# Exploring an antibody interface with ClpS

The target is the ATP-dependent Clp protease adapter protein ClpS, from unclassified Planctomycetota.

Target sequence: MPGTIVLDEPETVDEERLAPLWKVICHDDPITTMEFVVDMLTKIFRQPMPRAMELMLRVHMQGSAVIGLWPESVARKKVNRAHAMARAQLFPLTLSLEKDE

Starting antibody Fv, numbered sequentially along each chain: VH: QVQLQESGPGLVKPSQTLSLTCSFSGFLLTDSRYALGWIRQPSGKGLEWLAHIRDDDNTYYNPSLKSRLTISKDTSKNQVSLKITSVTAADTAVYFCARFDVRLGIIDDWGQGTLVTVSS VL: DIQMTQSTSSLSASVGDRVTITCRASQDIRYTLSWYQQKPGKAVKLLIYYARLLQSGVPSRFSGSGSGTDYTLTISSLQQEDFATYFCLQFHGGTWTFGQGTKLEIK

Here is the predicted structure of the unmutated complex.
């Protein structure tokens, strides 16, 4: 086929970089301590301490807070780890996912 | 408005049991956020947490004093009580009732305190 | 058990001074520390929680800092009403431990 130019393939992660982002939402409950919420936000979601404290207060005062945006597969993995961490301490802390549109 | 009022014997002899009562109003101890408990302060000295009790009747004690302490509540009277057995002069202090916010890890309301003196 | 130490029992200062009060924990308490003001005849008042968060209604001249084992309360410009005793309180792992208190006196 004349005129065909062979270009280097883009890196295999281009589709993942373009994937829709999902909100991860942390919900308040009557049992989970605020110390645990801050610990979870820093360890699993890698939030800096000032931001983790701000998010914790938002969860406490407003009932929920958006932690951030991630591709769906990453968000689900982080949520599953957060739930496992909470259940290990018998906390009912619940995170949910919402497509960012 | 939260109110906490301590009631105690004023004077107790060594080896006796010290009994304290806290009467409270302006909140319900059925909220799992809160605990009600006791803090003491000897004259010219620092504060020492003694015990608190939660909505589910779980009790929590200062480990260094646990063998001598009993905390209980009477929800029908809105009262929380503390007993300290085998008192000595070291138990002379002002005793405060306080509301603990166990979700935030703070103490957000304090009574005025009641002095208890242990003396022969 | 965790020990909380306020090595300064008494501090003299004048109105307008910048004052710092320190509290040291025997182990890392990860910012689970609060600061309280005690005056004779008045209810004990929460100032700072989680080492640095200002309680509602507390003047902005109060601030907190620190991490790990070392924490400070700062009053940026001391006022007449700030002469009081200041306590730190640790809550970590379900236990409550007070520092010994620092009495702030007028010079």
């Amino acid at each position: 086929m004349p005129g065909t130019i062979v270009l280097d393939e883009p890196e295999t992660v281009d589709e993942e970089r373009l994937a829709p982002l999902w909100k991860v939402i942390c919900h308040d409950d009557p049992i989970t301590t605020m110390e645990f919420v801050v610990d979870m936000l820093t360890k699993i979601f890698r939030q800096p301490m000032p931001r983790a404290m701000e998010l914790m207060l938002r969860v406490h005062m407003q009932g929920s807070a958006v932690i951030g945006l991630w591709p769906e597969s990453v968000a689900r993995k982080k949520v599953n780890r957060a739930h496992a961490m909470a259940r290990a301490q018998l906390f009912p802390l619940t995170l949910s996912l919402e497509k960012d549109e | 408005q939260v109110q906490l009022q301590e009631s105690g014997p004023g004077l107790v002899k060594p080896s006796q049991t010290l009994s304290l009562t806290c009467s409270f109003s302006g909140f319900l101890l059925t909220d799992s956020r809160y605990a009600l408990g006791w803090i003491r302060q000897p004259s010219g000295k620092g504060l020492e947490w003694l015990a608190h009790i939660r909505d589910d009747d779980n009790t929590y004690y200062n480990p260094s004093l646990k063998s001598r302490l009993t905390i209980s509540k009477d929800t029908s009277k809105n009262q929380v009580s503390l007993k300290i057995t085998s008192v000595t002069a070291a138990d002379t202090a002002v005793y405060f009732c306080a509301r603990f916010d166990v979700r935030l890890g703070i103490i957000d309301d304090w009574g005025q305190g009641t002095l208890v003196t242990v003396s022969s | 058990d965790i020990q909380m130490t306020q090595s300064t029992s008494s501090l003299s200062a004048s109105v307008g001074d910048r004052v710092t009060i320190t509290c040291r924990a025997s182990q890392d308490i990860r910012y689970t520390l609060s600061w309280y003001q005690q005056k004779p005849g008045k209810a004990v008042k929460l100032l700072i929680y989680y080492a640095r968060l200002l309680q509602s209604g507390v003047p902005s001249r109060f601030s907190g800092s620190g991490s790990g084992t070392d924490y400070t309360l700062t009053i940026s410009s001391l006022q007449q009403e700030d002469f009081a005793t200041y306590f730190c309180l640790q809550f970590h792992g379900g236990t409550w431990t007070f520092g010994q208190g620092t009495k702030l006196e007028i010079k």

All structures and binding outcomes here are computed predictions, not assay results.

## Trial 1

Q: Light-chain Y49, a framework residue, rests against target L57. Is Y49P good or bad for binding?

A: Bad, by prediction, so the starting design remains the current lead. Proline only grazes L57, and heavy-chain contacts with target M34 disappear. Its rigid ring may disturb the neighboring loop.

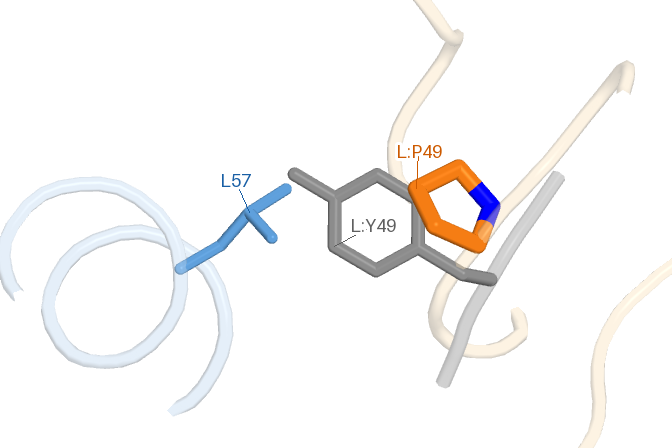
Light-chain Y49P beside target L57, with the old side chain gray, the new orange and target residues blue. The close-ups each come from a single predicted structure, whose polar contacts are dashed; the text goes by what most predictions agree on, which may be fewer bonds.

## Trial 2

Q: Heavy-chain L104, in CDR-H3, leans on target M34. Would L104T make a stronger or weaker binder?

A: Neither; predicted binding is comparable, and the lead stands. Threonine still meets M34, suggesting that a smaller side chain suffices.

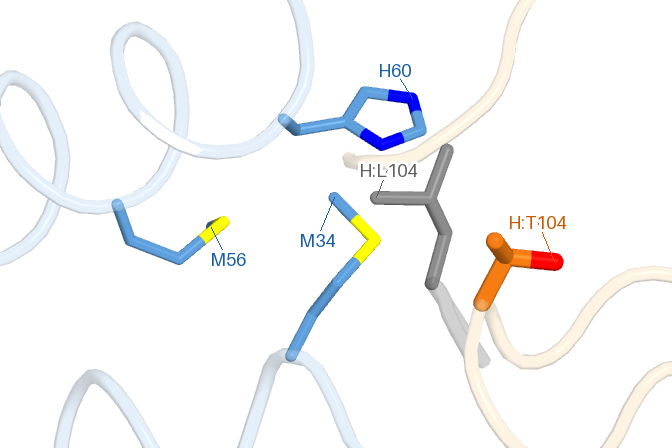
Heavy-chain L104T with target M34, M56 and H60.

## Trial 3

Q: Heavy-chain R103, in CDR-H3, forms a salt bridge with target D28, lies against P30 and hydrogen-bonds to the backbone of D29, T32 and M34. Would you expect R103T to help engagement?

A: No, it should hinder it severely. No reliable bound structure emerges, probably because threonine is short and uncharged.

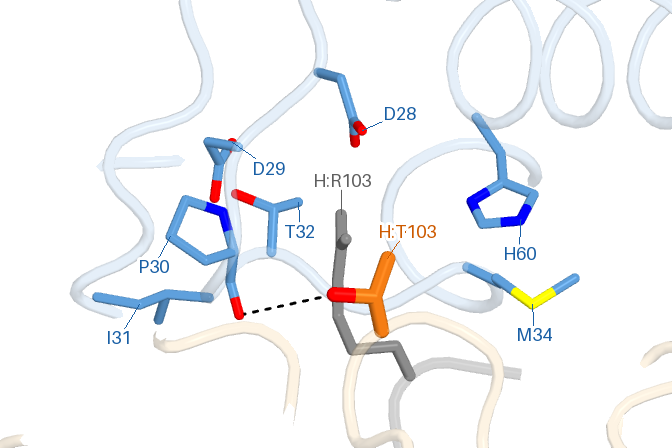
Heavy-chain R103T near target D28, D29 and T32.

## Trial 4

Q: Heavy-chain R103G removes the side chain that pairs with target D28. How does this binder compare with the current lead?

A: It is predicted to bind far worse, with no dependable placement. Backbone bonding to target M34, still possible for glycine, seems insufficient alone.

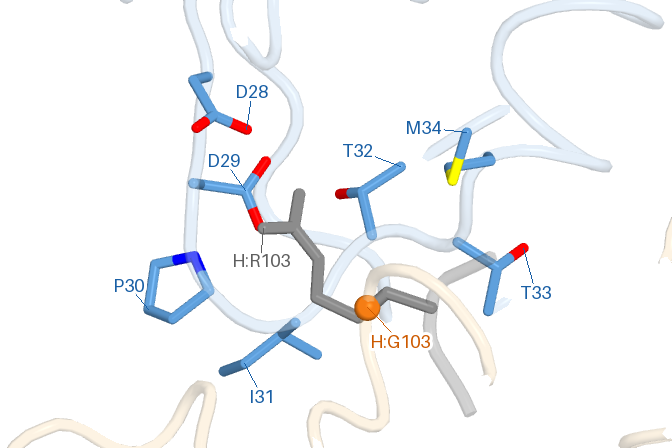
Heavy-chain R103G near target D28, T32 and M34.

## Trial 5

Q: Light-chain R52, in CDR-L2, touches target P50 and M53. R52M would impair recognition: true?

A: Not true; predicted recognition stays steady, and the replacement is not kept. Methionine merely brushes target M53 and L57, so arginine's contacts appear dispensable here.

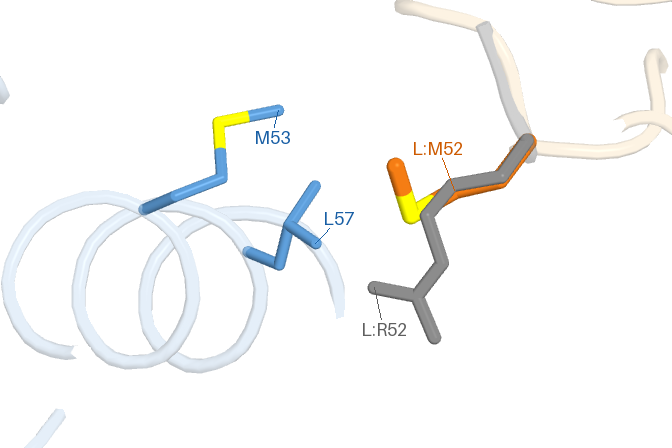
Light-chain R52M with target M53 and L57.

## Trial 6

Q: Light-chain Y31, in CDR-L1, covers target V38, M49 and M53. Is Y31K good or bad for binding?

A: Very bad, in the prediction, which cannot settle on a complex. A charged lysine is probably a poor substitute for a ring on this nonpolar patch.

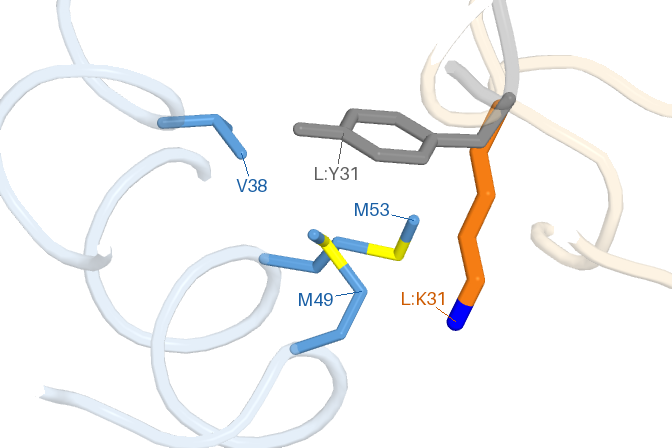
Light-chain Y31K overlaid on the earlier complex, with target V38, M49 and M53.

## Trial 7

Q: Heavy-chain R103L puts a branched hydrocarbon where arginine meets target D28 and P30. Is the binder stronger or weaker?

A: Much weaker, as modelled, and its position is uncertain. Leucine offers nonpolar surface but cannot supply the salt bridge.

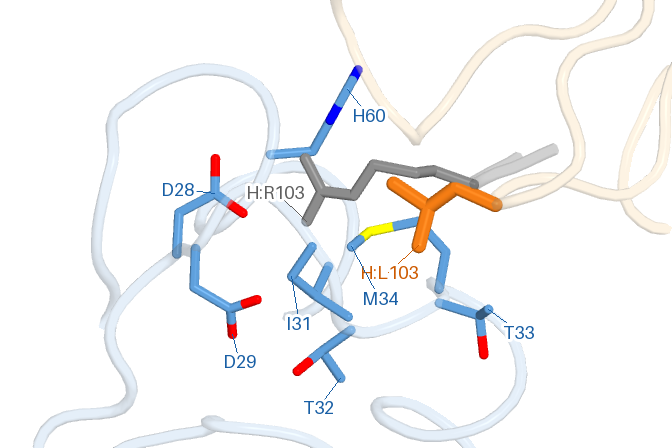
Heavy-chain R103L overlaid on the earlier complex, near target D28, D29 and T32.

## Trial 8

Q: Heavy-chain R103 donates hydrogen bonds to the backbone of target D29 and T32. Would the larger ring system of R103W help engagement?

A: No, it should hinder it greatly. No convincing complex appears; bulk and one neutral donor apparently cannot replace a flexible cation.

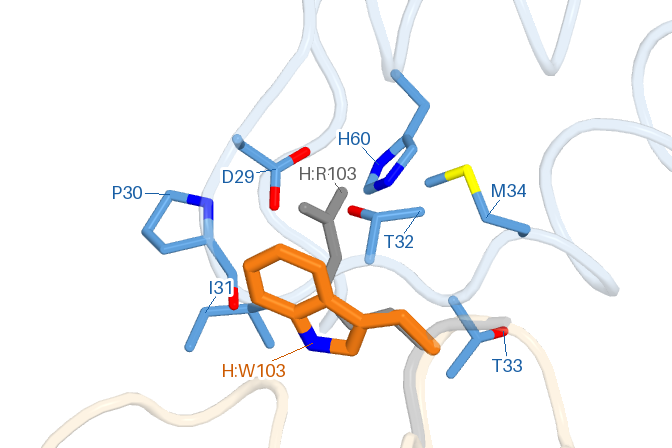
Heavy-chain R103W overlaid on the earlier complex, near target D29, P30 and T32.

## Trial 9

Q: Heavy-chain S32, in CDR-H1, hydrogen-bonds to the backbone of target P30. Following S32R, how does the binder compare with the current lead?

A: It is predicted to bind better and becomes the lead. Arginine lies along target I31 and L90 and hydrogen-bonds to L90's backbone, so its reach likely widens the interface. Light-chain Y49 also gains a hydrogen bond to target H60.

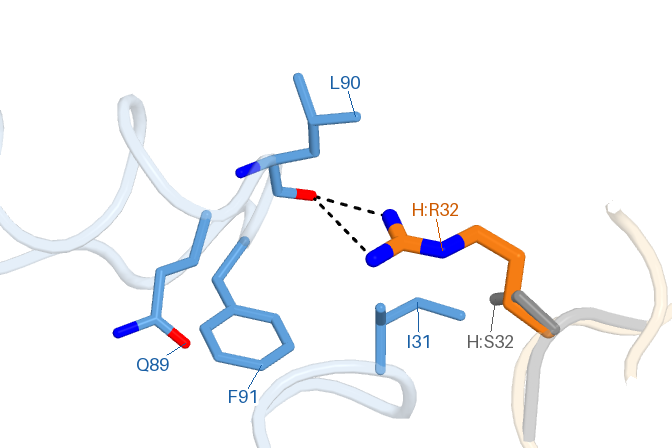
Heavy-chain S32R with target I31, Q89, L90 and F91.

## Trial 10

Q: Heavy-chain R103 still pairs with target D28 and now also touches I31. R103M would impair recognition: true?

A: True; predicted recognition falls sharply, leaving no trustworthy pose. Methionine is long and flexible but neutral, which points to charge as the missing ingredient.

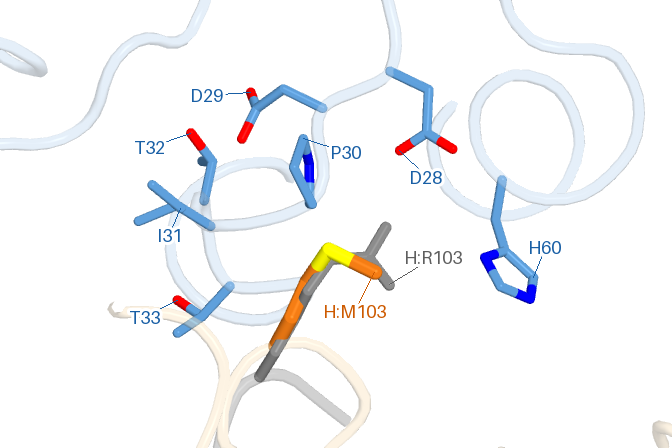
Heavy-chain R103M near target D28, P30 and I31.

## Trial 11

Q: Light-chain Y50, in CDR-L2, nestles among target M34, M53 and M56, and initially hydrogen-bonded to E35's backbone. Is Y50R good or bad for binding?

A: Very bad, computationally, with no credible docking. Burying a charge among methionines is likely costly.

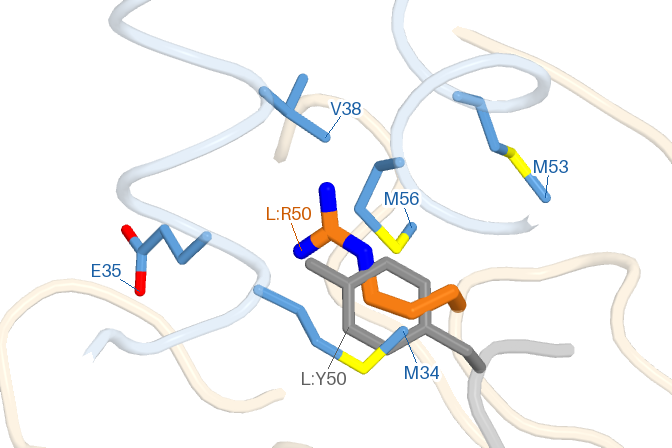
Light-chain Y50R with target M34, M53 and M56.

## Trial 12

Q: Light-chain Y50I sets an aliphatic side chain against those same target methionines. Is the result stronger or weaker?

A: Weaker, by prediction. Isoleucine meets target M34, M56 and L57 but misses M53, and light-chain H92 loses its hydrogen bond to target E35. Nonpolar character alone seems insufficient.

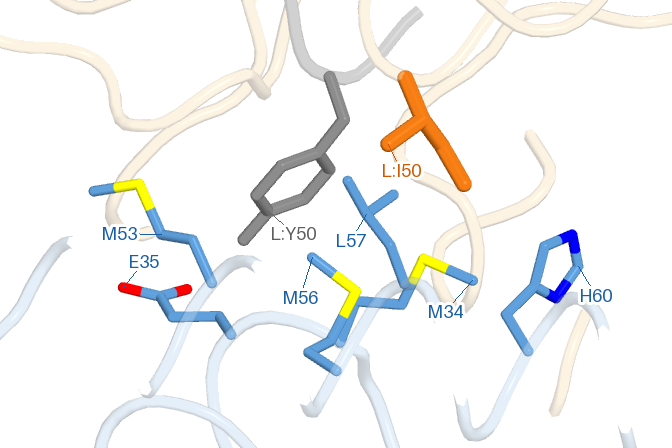
Light-chain Y50I with target M34, M53, M56 and L57.

## Trial 13

Q: Heavy-chain D55, in CDR-H2, makes no lasting target contact. Would you expect D55S to help engagement?

A: Yes, it should help, and this design becomes the current lead. Serine makes no lasting contact either. Light-chain T32 regains contact with target E35, but the contacts do not really explain the gain.

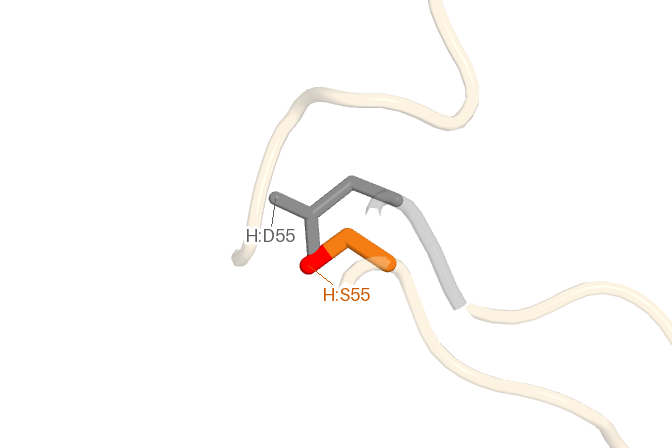
Heavy-chain D55S, with no target residue close enough to draw.

## Trial 14

Q: Light-chain R30, in CDR-L1, forms a salt bridge with target D39 and touches M49. Following R30F, how does the binder compare with the current lead?

A: It is predicted to bind worse. Phenylalanine keeps M49 but loses the salt bridge, while light-chain T32 and H92 let go of target E35. The charge pair may steady this edge.

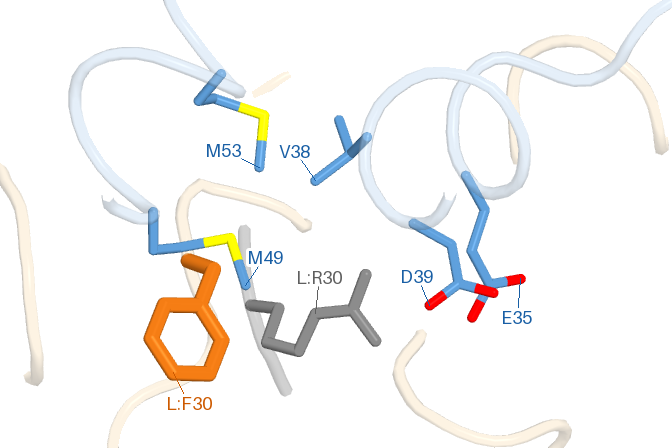
Light-chain R30F with target E35, D39 and M49.

## Trial 15

Q: Heavy-chain R32 now rests on target L90 and F91 and hydrogen-bonds to the backbone of Q89 and L90. R32G would impair recognition: true?

A: True, according to the prediction. Glycine scarcely reaches target P30, and the binder shifts position. New heavy-chain contacts with target M56 and H60 apparently cannot make up for arginine's reach.

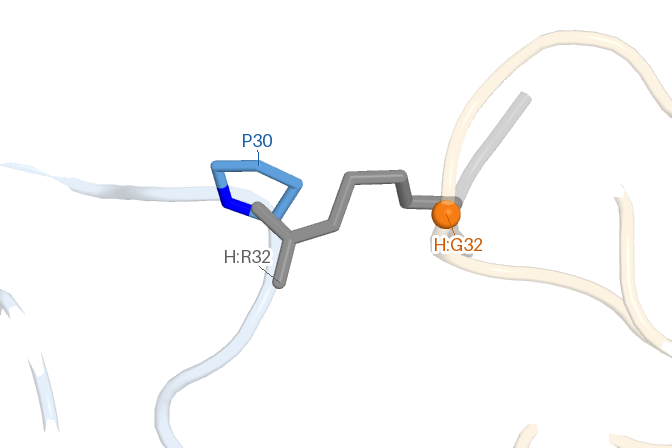
Heavy-chain R32G beside target P30.

## Trial 16

Q: Heavy-chain R103 pairs with target D28, bonds to the nearby backbone and lies against P30, I31 and T32. Is R103K good or bad for binding?

A: Good, as computed, and it joins the current lead. Lysine keeps the salt bridge and hydrogen bonds, though it packs only against P30. Its long, positively charged side chain likely preserves what matters; why it surpasses arginine is unclear from the contacts.

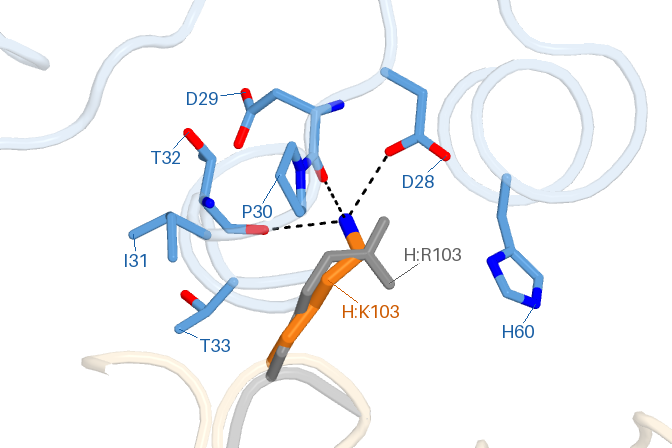
Heavy-chain R103K with target D28, D29, P30 and T32.

## Trial 17

Q: Light-chain Y50 still contacts target M34, M53 and M56. Would Y50L make a stronger or weaker binder?

A: Weaker, in the model. Like isoleucine, leucine trades target M53 for L57, and light-chain Y31 loses target M49. Tyrosine's broad ring probably spans the methionines better.

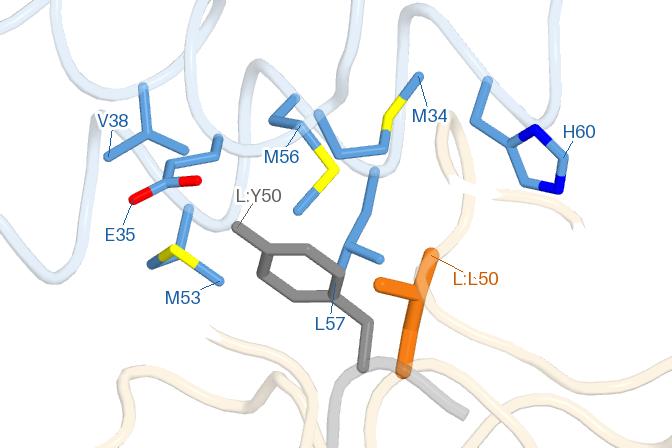
Light-chain Y50L with target M34, M53, M56 and L57.

## What ClpS wants from a binder

The best design carries heavy-chain S32R, D55S and R103K. Its interface is modelled with confidence, and it is predicted to bind far better than the starting design.

Final sequence: VH: QVQLQESGPGLVKPSQTLSLTCSFSGFLLTDRRYALGWIRQPSGKGLEWLAHIRSDDNTYYNPSLKSRLTISKDTSKNQVSLKITSVTAADTAVYFCARFDVKLGIIDDWGQGTLVTVSS VL: DIQMTQSTSSLSASVGDRVTITCRASQDIRYTLSWYQQKPGKAVKLLIYYARLLQSGVPSRFSGSGSGTDYTLTISSLQQEDFATYFCLQFHGGTWTFGQGTKLEIK

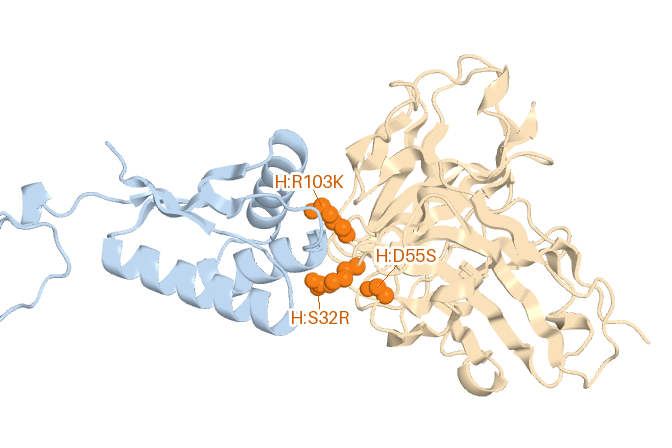
The final complex, with the target pale blue, the binder pale orange and replaced side chains as orange spheres.

The predictions favor a long cation at heavy-chain 103, preferably lysine, to pair with target D28 and bond to the surrounding backbone. They favor arginine at heavy-chain 32, reaching target I31 and L90, and at light-chain 30, facing target D39. Serine is preferred to aspartate at heavy-chain 55, for unexplained reasons.

On the target's methionine-rich helices, the predictions favor tyrosine at light-chain 31 and 50. Heavy-chain 104 tolerates threonine, and light-chain 52 tolerates methionine.

The choices to avoid, as modelled, are neutral residues at heavy-chain 103, glycine at heavy-chain 32, positive charges at light-chain 31 or 50, branched aliphatics at light-chain 50, phenylalanine at light-chain 30 and proline at light-chain 49.